The target is dynein light chain roadblock-type 2 from Sciaridae: MANKTIREQREYIEECIRLIMQKKDVSDALVIDLNGYPMKSTMSDELTLRHIGLYGQVIDKARFMLTQLDPNDEITFMRIRSKNHEVIITPDDKCIFLVIQNPRSEDRL

The starting binder is a nanobody, numbered sequentially along its chain: QVQLVESGGGLVQVGGSLRLSCVVSGSFFSNSPVGWYRQAPGKRREMVADILPDGTTYYAGSVKGRFTISRDNAKKTSYLQMNNVKPEDTGVYYCRLIHFGEYWGQGTQVTVSS

Folding the sequences together gives this model.
Amino acid sequence: MANKTIREQREYIEECIRLIMQKKDVSDALVIDLNGYPMKSTMSDELTLRHIGLYGQVIDKARFMLTQLDPNDEITFMRIRSKNHEVIITPDDKCIFLVIQNPRSEDRL
Amino acid sequence: QVQLVESGGGLVQVGGSLRLSCVVSGSFFSNSPVGWYRQAPGKRREMVADILPDGTTYYAGSVKGRFTISRDNAKKTSYLQMNNVKPEDTGVYYCRLIHFGEYWGQGTQVTVSS
């Protein structure tokens, strides 16, 4: 039972990463379990751990902010766009997807 | 997997005191915000108190000065001390933990009787 569920989750994550990495302007993707461990990453181990540590704090602070303001709501996705990068953070059932991409030209202003 | 179990609820007289406990299973309790939220029948859930890993506390205006939140990292437990309780404090009290995800307990009933 548990092995079947884990295999299904792994296959789902592998397919999601494959599709994400096909998109134009995507440079990296990272999937983090809810214990804070990497499940799959396109980055080096060092960069992976650094991203988990830093973005984990951002995710947790955003959730804390929302529970203070509206504890009946939940975050479905976050986007952080800077001059040279865009990071899309999408919580999923038992993990978090983090996608790093270059800003698209039609969105550059 | 993280489980939160609240206890200590029950019947308490107006002006009385009650202490709630939330025991958290999981190795990351010490680094995670933990808080107490409540829901009266037919109402939306509201924040009561929250405590950060560094000990910083937050309280709803309606409970400030009467309720005290604390945490014991060794026991992976958060406490909510409820003093001078009022009828409006009646409701189900939930514990919540944040660590990448958001985790809620099943709740413990507090009933304030006059």

Every structure and binding outcome here is a computed prediction, with nothing measured.

## Mutant 1

We begin with three binder edits: D to E at position 50, H to R at 99 and E to A at 102. In CDR2, D50 lies against the target's F64 and hydrogen-bonds to its Q68. In CDR3, H99 bonds to the backbone of target N35, and E102 grazes target R63 and T67.

The mutant is predicted to impair binding severely, so we keep the starting design. No reliable complex emerges, which leaves us without contacts to explain the loss.

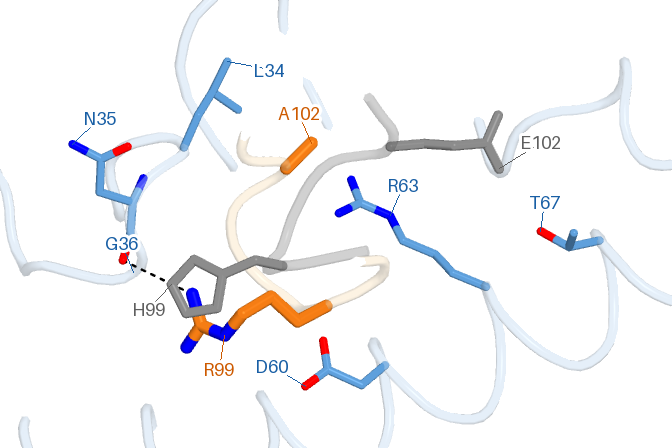
H to R at 99 and E to A at 102, with old side chains gray, new ones orange, and target residues including N35, R63 and T67 blue. Throughout, dashed lines are the polar contacts of just the one model drawn; the text goes by what most predictions agree on, which may be fewer bonds.

## Mutant 2

Next come F to W at position 28, P to Y at 33 and H to R at 99. In CDR1, F28 brushes the target's L34 and N35, and P33 rests on its F64. H99 holds the backbone of target N35.

This is a predicted gain, and all three edits enter the best design so far. Y33 spans target D60, K61 and F64, while W28 and R99 touch only lightly. Elsewhere, binder E102 gains a salt bridge to target R63, and binder Y103 loses its hydrogen bond to target L34. The tyrosine's broader coverage of the helix is a plausible reason, though it is not tested alone.

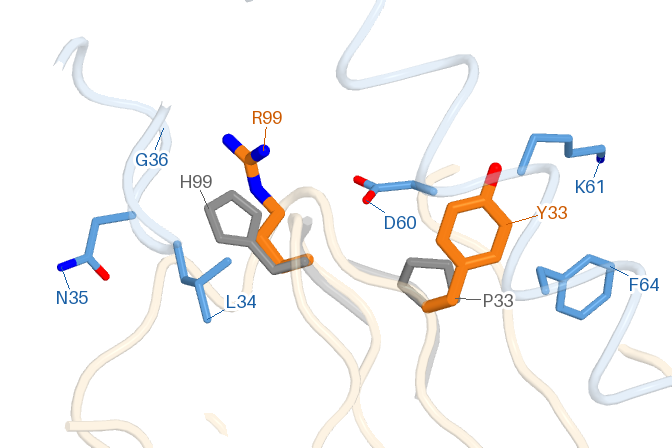
H to R at 99 and P to Y at 33, near target N35, D60, K61 and F64.

## Mutant 3

Now we try S to A at position 30, N to S at 31 and D to E at 50. Only D50 has steady partners, the target's F64 and Q68.

The result scores below the best design so far. E50 keeps both partners, but binder Y37 and R96 lose their hydrogen bonds to target T67, and binder R44 loses its salt bridge to target D70. Those indirect losses may account for the drop.

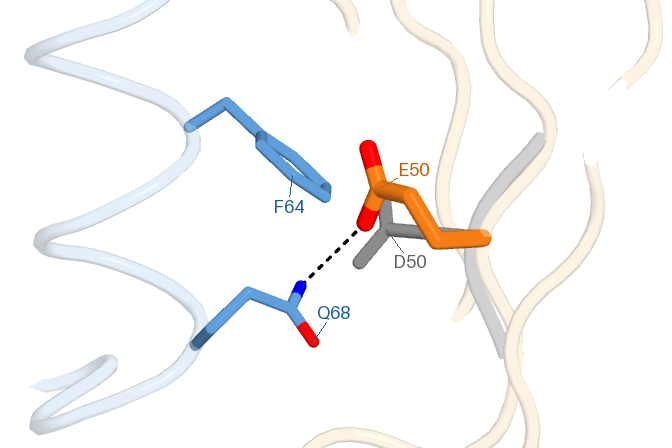
D to E at 50, beside target F64 and Q68.

## Mutant 4

Here the edits are W to K at position 28, I to Q at 98 and Y to V at 103. W28 skims the target's N35 and Y37, I98 nestles against its D60, R63 and F64, and Y103 leans on its L34.

Predicted binding weakens sharply, and the model cannot place the binder with confidence. A polar glutamine may suit isoleucine's snug position poorly, but two aromatic rings disappear at the same time.

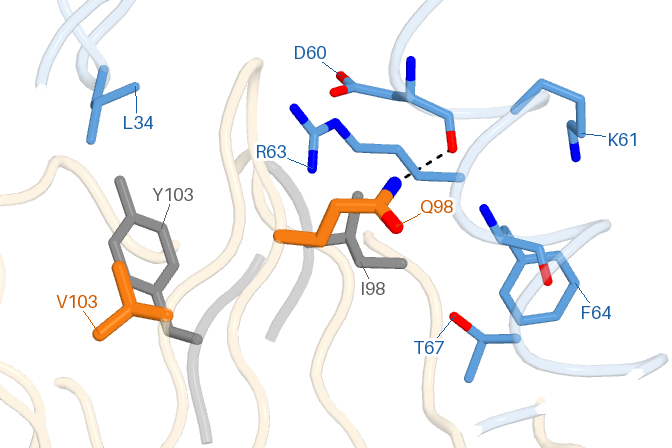
I to Q at 98 and Y to V at 103, with target L34, D60, R63 and F64.

## Mutant 5

This mutant has W to N at position 28, N to S at 31 and E to D at 102. W28 touches the target lightly, N31 has no steady contact, and E102 pairs with target R63.

Together they are predicted to diminish binding. N28 and S31 find no lasting partner, while the shorter D102 retains the salt bridge. The contacts offer no clear explanation.

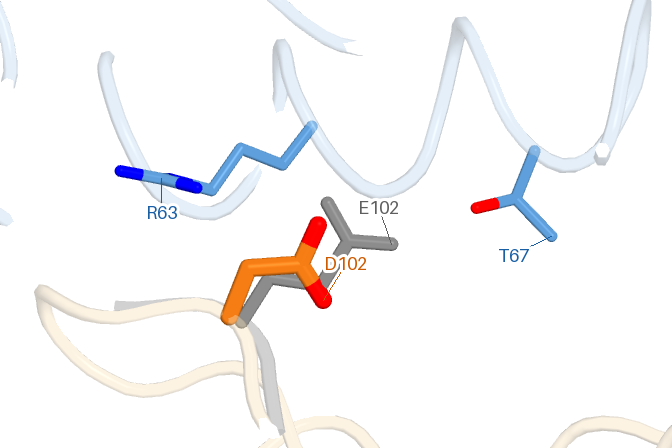
E to D at 102, near target R63 and T67.

## Mutant 6

Consider Y to Q at position 33, L to D at 52 and Y to H at 58. All three original side chains touch the target's F64, and Y33 also covers its D60 and K61.

We get a large predicted loss, with no dependable binding geometry. An exposed phenylalanine generally favors nonpolar neighbors, so making this whole cluster more polar is a likely cause.

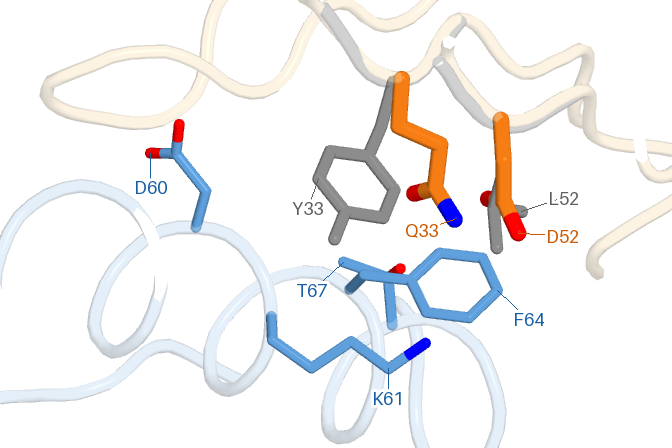
Y to Q at 33 and L to D at 52, laid onto the earlier design's pose near target D60, K61 and F64.

## Mutant 7

We now make L to Y at position 52, Y to L at 58 and Y to M at 103. L52 and Y58 sit against the target's F64, and Y103 against its L34.

This mutant scores far below the best design so far. The swapped pair still reaches F64, but M103 has no steady contact. Binder Y37 and R96 lose their bonds to target T67, and binder F100 leaves target I96. Apparently, touching F64 is not enough when the surrounding fit slips.

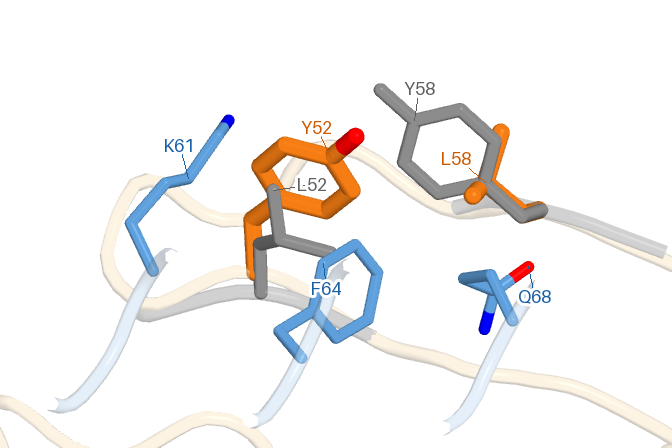
L to Y at 52 and Y to L at 58, around target K61, F64 and Q68.

## Mutant 8

The next edits are Y to F at position 33, R to T at 99 and F to L at 100. Y33 covers target D60, K61 and F64, and R99 grazes target L34 and D60. F100 fills a largely hydrophobic pocket lined by the target's I32, L34, N35, G36, I52, G56 and I96.

The combination is predicted to weaken binding greatly, and no trustworthy complex forms. Leucine may underfill the pocket, although losing the hydroxyl at 33 could also matter.

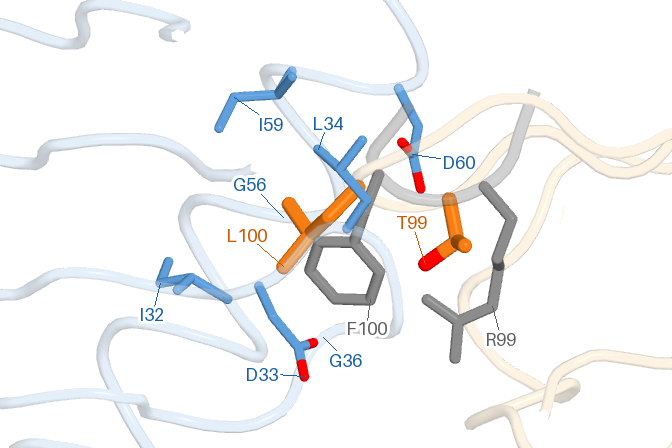
F to L at 100 and R to T at 99, with target I32, L34, G36, G56 and D60.

## Mutant 9

Take W to N at position 28, N to S at 31 and R to S at 99. W28 brushes target N35 and Y37, R99 brushes target L34 and D60, and N31 has no steady partner.

Predicted binding is essentially unchanged, and the best design so far stays. S99 makes the same light contacts, while N28 and S31 make no lasting ones. These positions appear tolerant. Mutant 5 shares the first two edits, which casts suspicion on its D102 without proving it responsible.

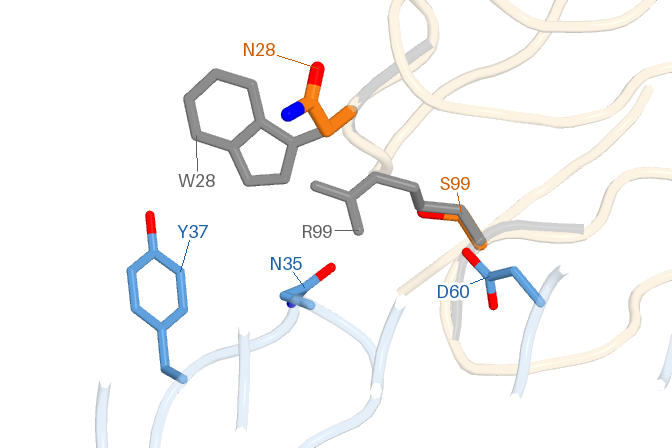
R to S at 99 and W to N at 28, near target N35, Y37 and D60.

## Mutant 10

Now come Y to P at position 33, Y to F at 58 and E to P at 102. Both tyrosines touch the target's F64, with Y33 extending to its D60 and K61. E102 forms a salt bridge with its R63.

The predicted loss is large, and the binder's placement becomes uncertain. Returning to proline at 33 presumably gives up helix coverage, while proline at 102 removes a charge and may constrain CDR3.

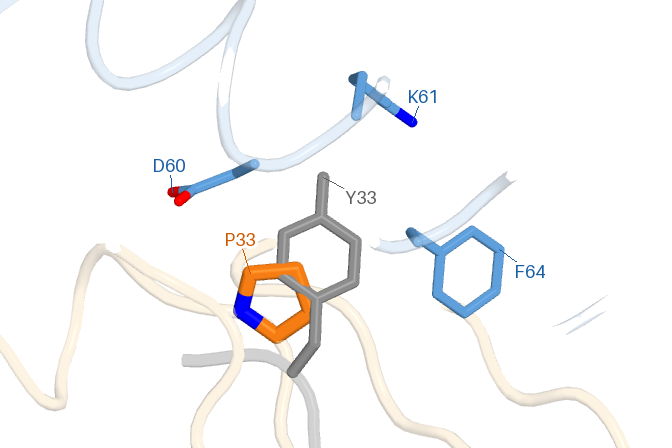
Y to P at 33, beside target D60, K61 and F64.

## Mutant 11

We try W to E at position 28, Y to F at 33 and G to P at 101. W28 skims target N35 and Y37, Y33 lies across target D60, K61 and F64, and G101 just reaches target L34 and R63.

These edits are predicted to impair binding badly, leaving no credible complex. Proline could distort the loop next to binder F100. This is also another loss involving F33, though neither mutant isolates it.

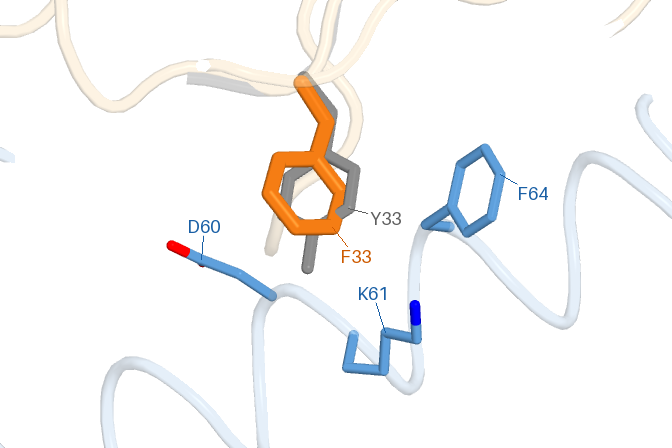
Y to F at 33, laid onto the earlier design's pose beside target D60, K61 and F64.

## Mutant 12

This time we have G to V at position 26, D to E at 50 and Y to H at 58. G26 grazes the target's N35. D50 and Y58 both meet its F64, and D50 also bonds to its Q68.

The mutant scores far below the best design so far, without a reliable structure to inspect. Histidine may cover F64 less well, or valine may strain a turn that needs glycine.

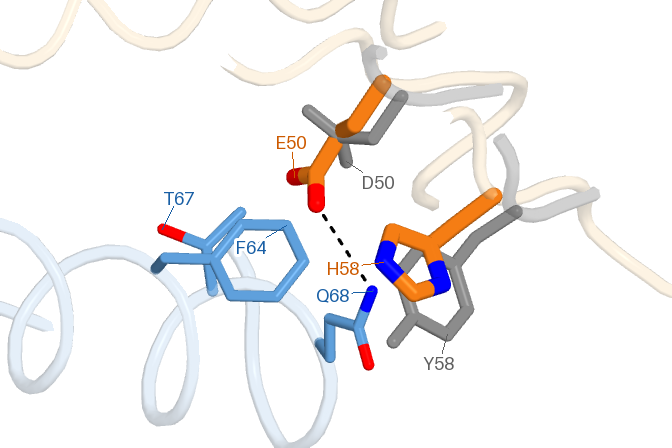
D to E at 50 and Y to H at 58, with target F64, T67 and Q68.

## Mutant 13

Next are W to N at position 28, D to E at 50 and E to A at 102. W28 lightly touches target N35 and Y37, D50 meets target F64 and Q68, and E102 pairs with target R63.

This set is predicted to boost binding, and it becomes the best design so far. N28 has no steady contact. The longer E50 lies against Q68 as well as bonding to it, and A102 rests on R63 without a salt bridge. Binder Y37 loses its bond to target T67, but binder R96 gains a salt bridge to target E74.

The added contacts may outweigh those lost. Since each edit has also appeared in a predicted loss, the benefit seems to depend on the combination.

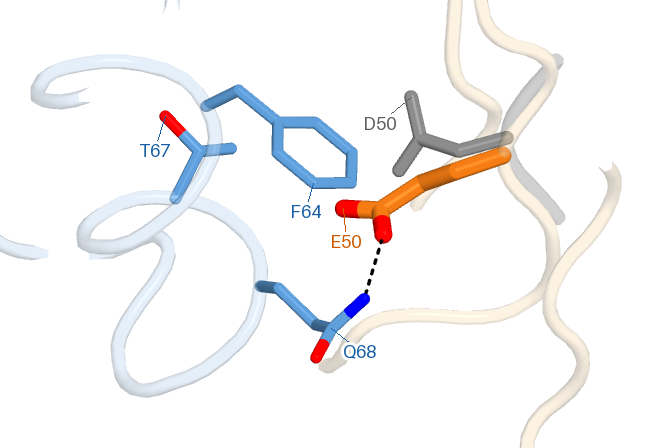
D to E at 50, near target F64, T67 and Q68.

## Mutant 14

From there we make R to K at position 96, F to L at 100 and G to N at 101. R96 engages target T67 and E74, F100 fills the pocket, and G101 brushes target L34 and R63.

Predicted binding falls steeply. K96 keeps T67 but misses E74, and N101 settles against L34. L100 preserves the backbone hydrogen bonds to target D60 and R63, yet no longer reaches target I32, N35, G36 or I52. An underfilled pocket and a missing salt bridge are both plausible causes.

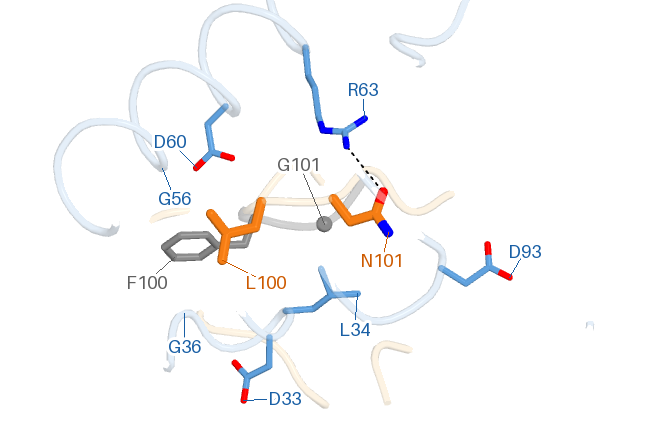
F to L at 100 and G to N at 101, with target L34, G36, G56, D60 and R63.

## Mutant 15

Here we introduce E to Y at position 50, I to Y at 98 and F to Y at 100. E50 meets the target's F64 and Q68, I98 fits against its D60, R63 and F64, and F100 occupies the pocket.

The outcome is a heavy predicted loss, with no convincing arrangement of the two chains. The larger side chains may crowd the helix, and a hydroxyl at 100 could be costly to bury.

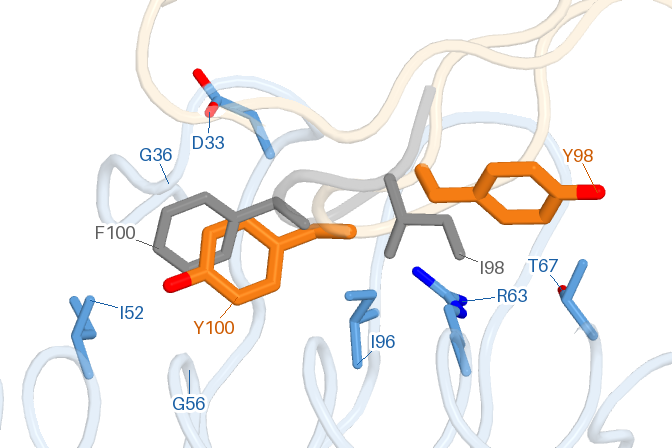
F to Y at 100 and I to Y at 98, with target G36, I52, G56, R63 and I96.

## Mutant 16

Consider E to Q at position 50, Y to H at 58 and R to K at 96. E50 contacts target F64 and Q68, Y58 contacts F64, and R96 links target T67 and E74.

The edits are predicted to diminish binding markedly. Q50 and H58 still touch F64. Q50 and K96 keep their hydrogen bonds to Q68 and T67 but fit less closely against them, and the E74 salt bridge disappears again. Arginine's longer, broader side chain may be better at serving both partners.

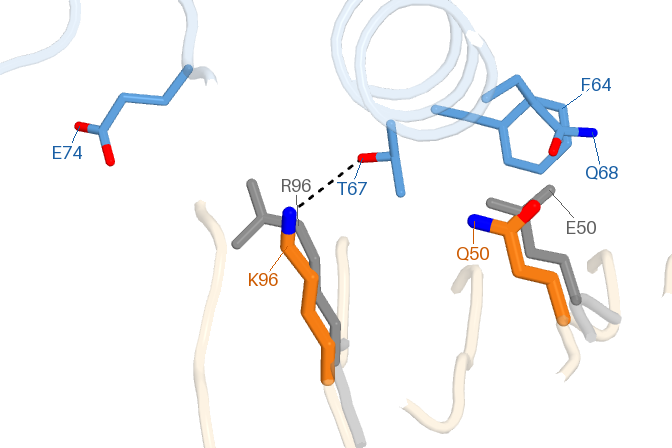
E to Q at 50 and R to K at 96, beside target F64, T67, Q68 and E74.

## Mutant 17

We turn to L to F at position 52, R to L at 96 and F to S at 100. L52 rests on the target's F64, R96 bonds to its T67 and E74, and F100 sits in its pocket.

This scores far below the best design so far and yields no dependable complex. Serine would probably leave the pocket mostly empty, and leucine cannot make arginine's polar bonds.

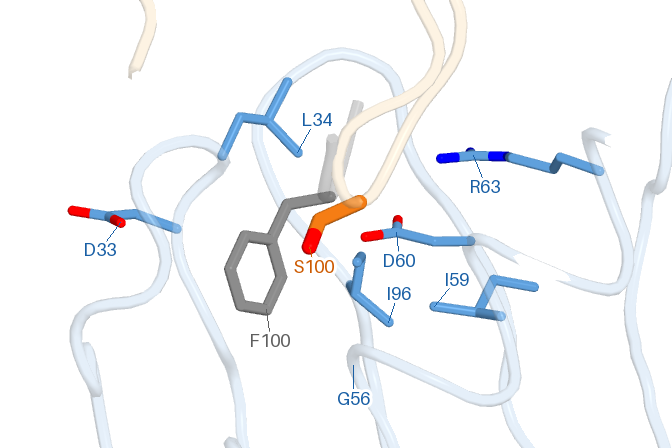
F to S at 100, laid onto the earlier design's pose near target L34, G56, D60 and I96.

## Mutant 18

Now we test G to E at position 26, E to Y at 50 and G to Y at 101. G26 skims target N35, E50 engages target F64 and Q68, and G101 skims target L34 and R63.

Binding is predicted to weaken drastically, and the model finds no secure placement. Tyrosine may be too bulky at 50, or the loops may need their glycines' flexibility.

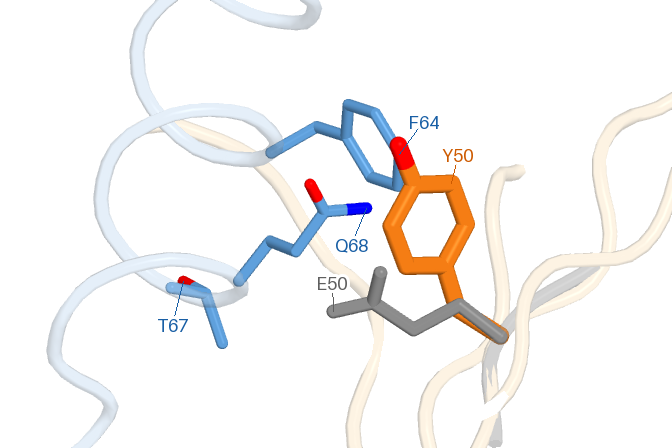
E to Y at 50, laid onto the earlier design's pose beside target F64, T67 and Q68.

## Mutant 19

These edits are Y to L at position 33, L to F at 52 and Y to R at 103. Y33 spans the target's D60, K61 and F64, L52 adjoins F64, and Y103 grazes its L34.

The prediction is a large loss, with the complex left uncertain. Reshaping two neighbors of F64 may spoil their fit, although R103 could contribute.

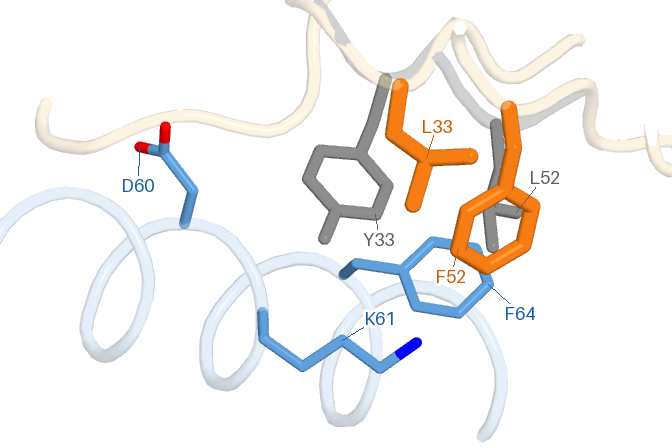
Y to L at 33 and L to F at 52, laid onto the earlier design's pose near target D60, K61 and F64.

## What the predictions favor

The overall best is mutant 13, which carries N28, Y33, E50, R99 and A102. It scores far above the start, with moderate confidence in its modelled interface.

Its sequence is: QVQLVESGGGLVQVGGSLRLSCVVSGSNFSNSYVGWYRQAPGKRREMVAEILPDGTTYYAGSVKGRFTISRDNAKKTSYLQMNNVKPEDTGVYYCRLIRFGAYWGQGTQVTVSS

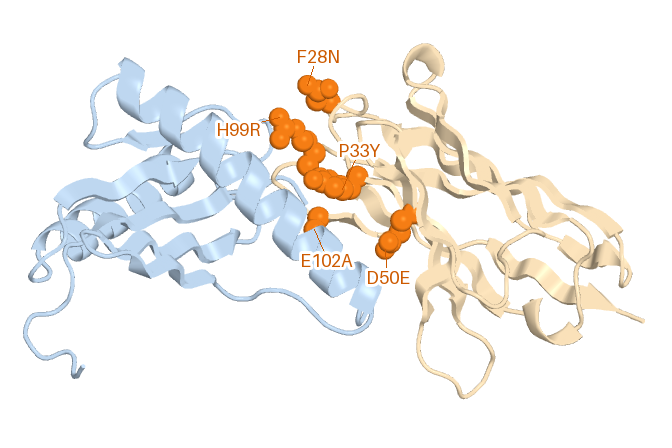
The whole final complex, with the target pale blue, the binder pale orange and side chains that differ from the start as orange spheres.

The predictions favor a binder that fills the target's pocket and covers the neighboring helix. At binder position 100 they favor phenylalanine, reaching target I32, L34, I52 and I96 while its backbone bonds to target D60 and R63. Around target F64, they favor the nonpolar surfaces of binder Y33, L52, Y58 and I98.

Polar contacts complete the modelled interface. Binder E50 bonds to target Q68, and binder R96 to target T67 and E74. In the framework, binder Y37 rests on target T67 and P71, the R45 backbone bonds to target N72, and W104 bonds to target E74. Binder R99 pairs with target D60, although serine was tolerated there in an earlier design. Position 28 needs no large ring, and alanine can serve at 102.

The predictions disfavor shrinking or adding a hydroxyl to F100, replacing R96 or the glycines at 26 and 101, and changing Y33, L52, Y58 or I98. Every mutant carried several edits, so these warnings rest on combinations. Indeed, all three edits of mutant 1, a severe predicted loss, appear in the best design, where N28 and Y33 accompany them.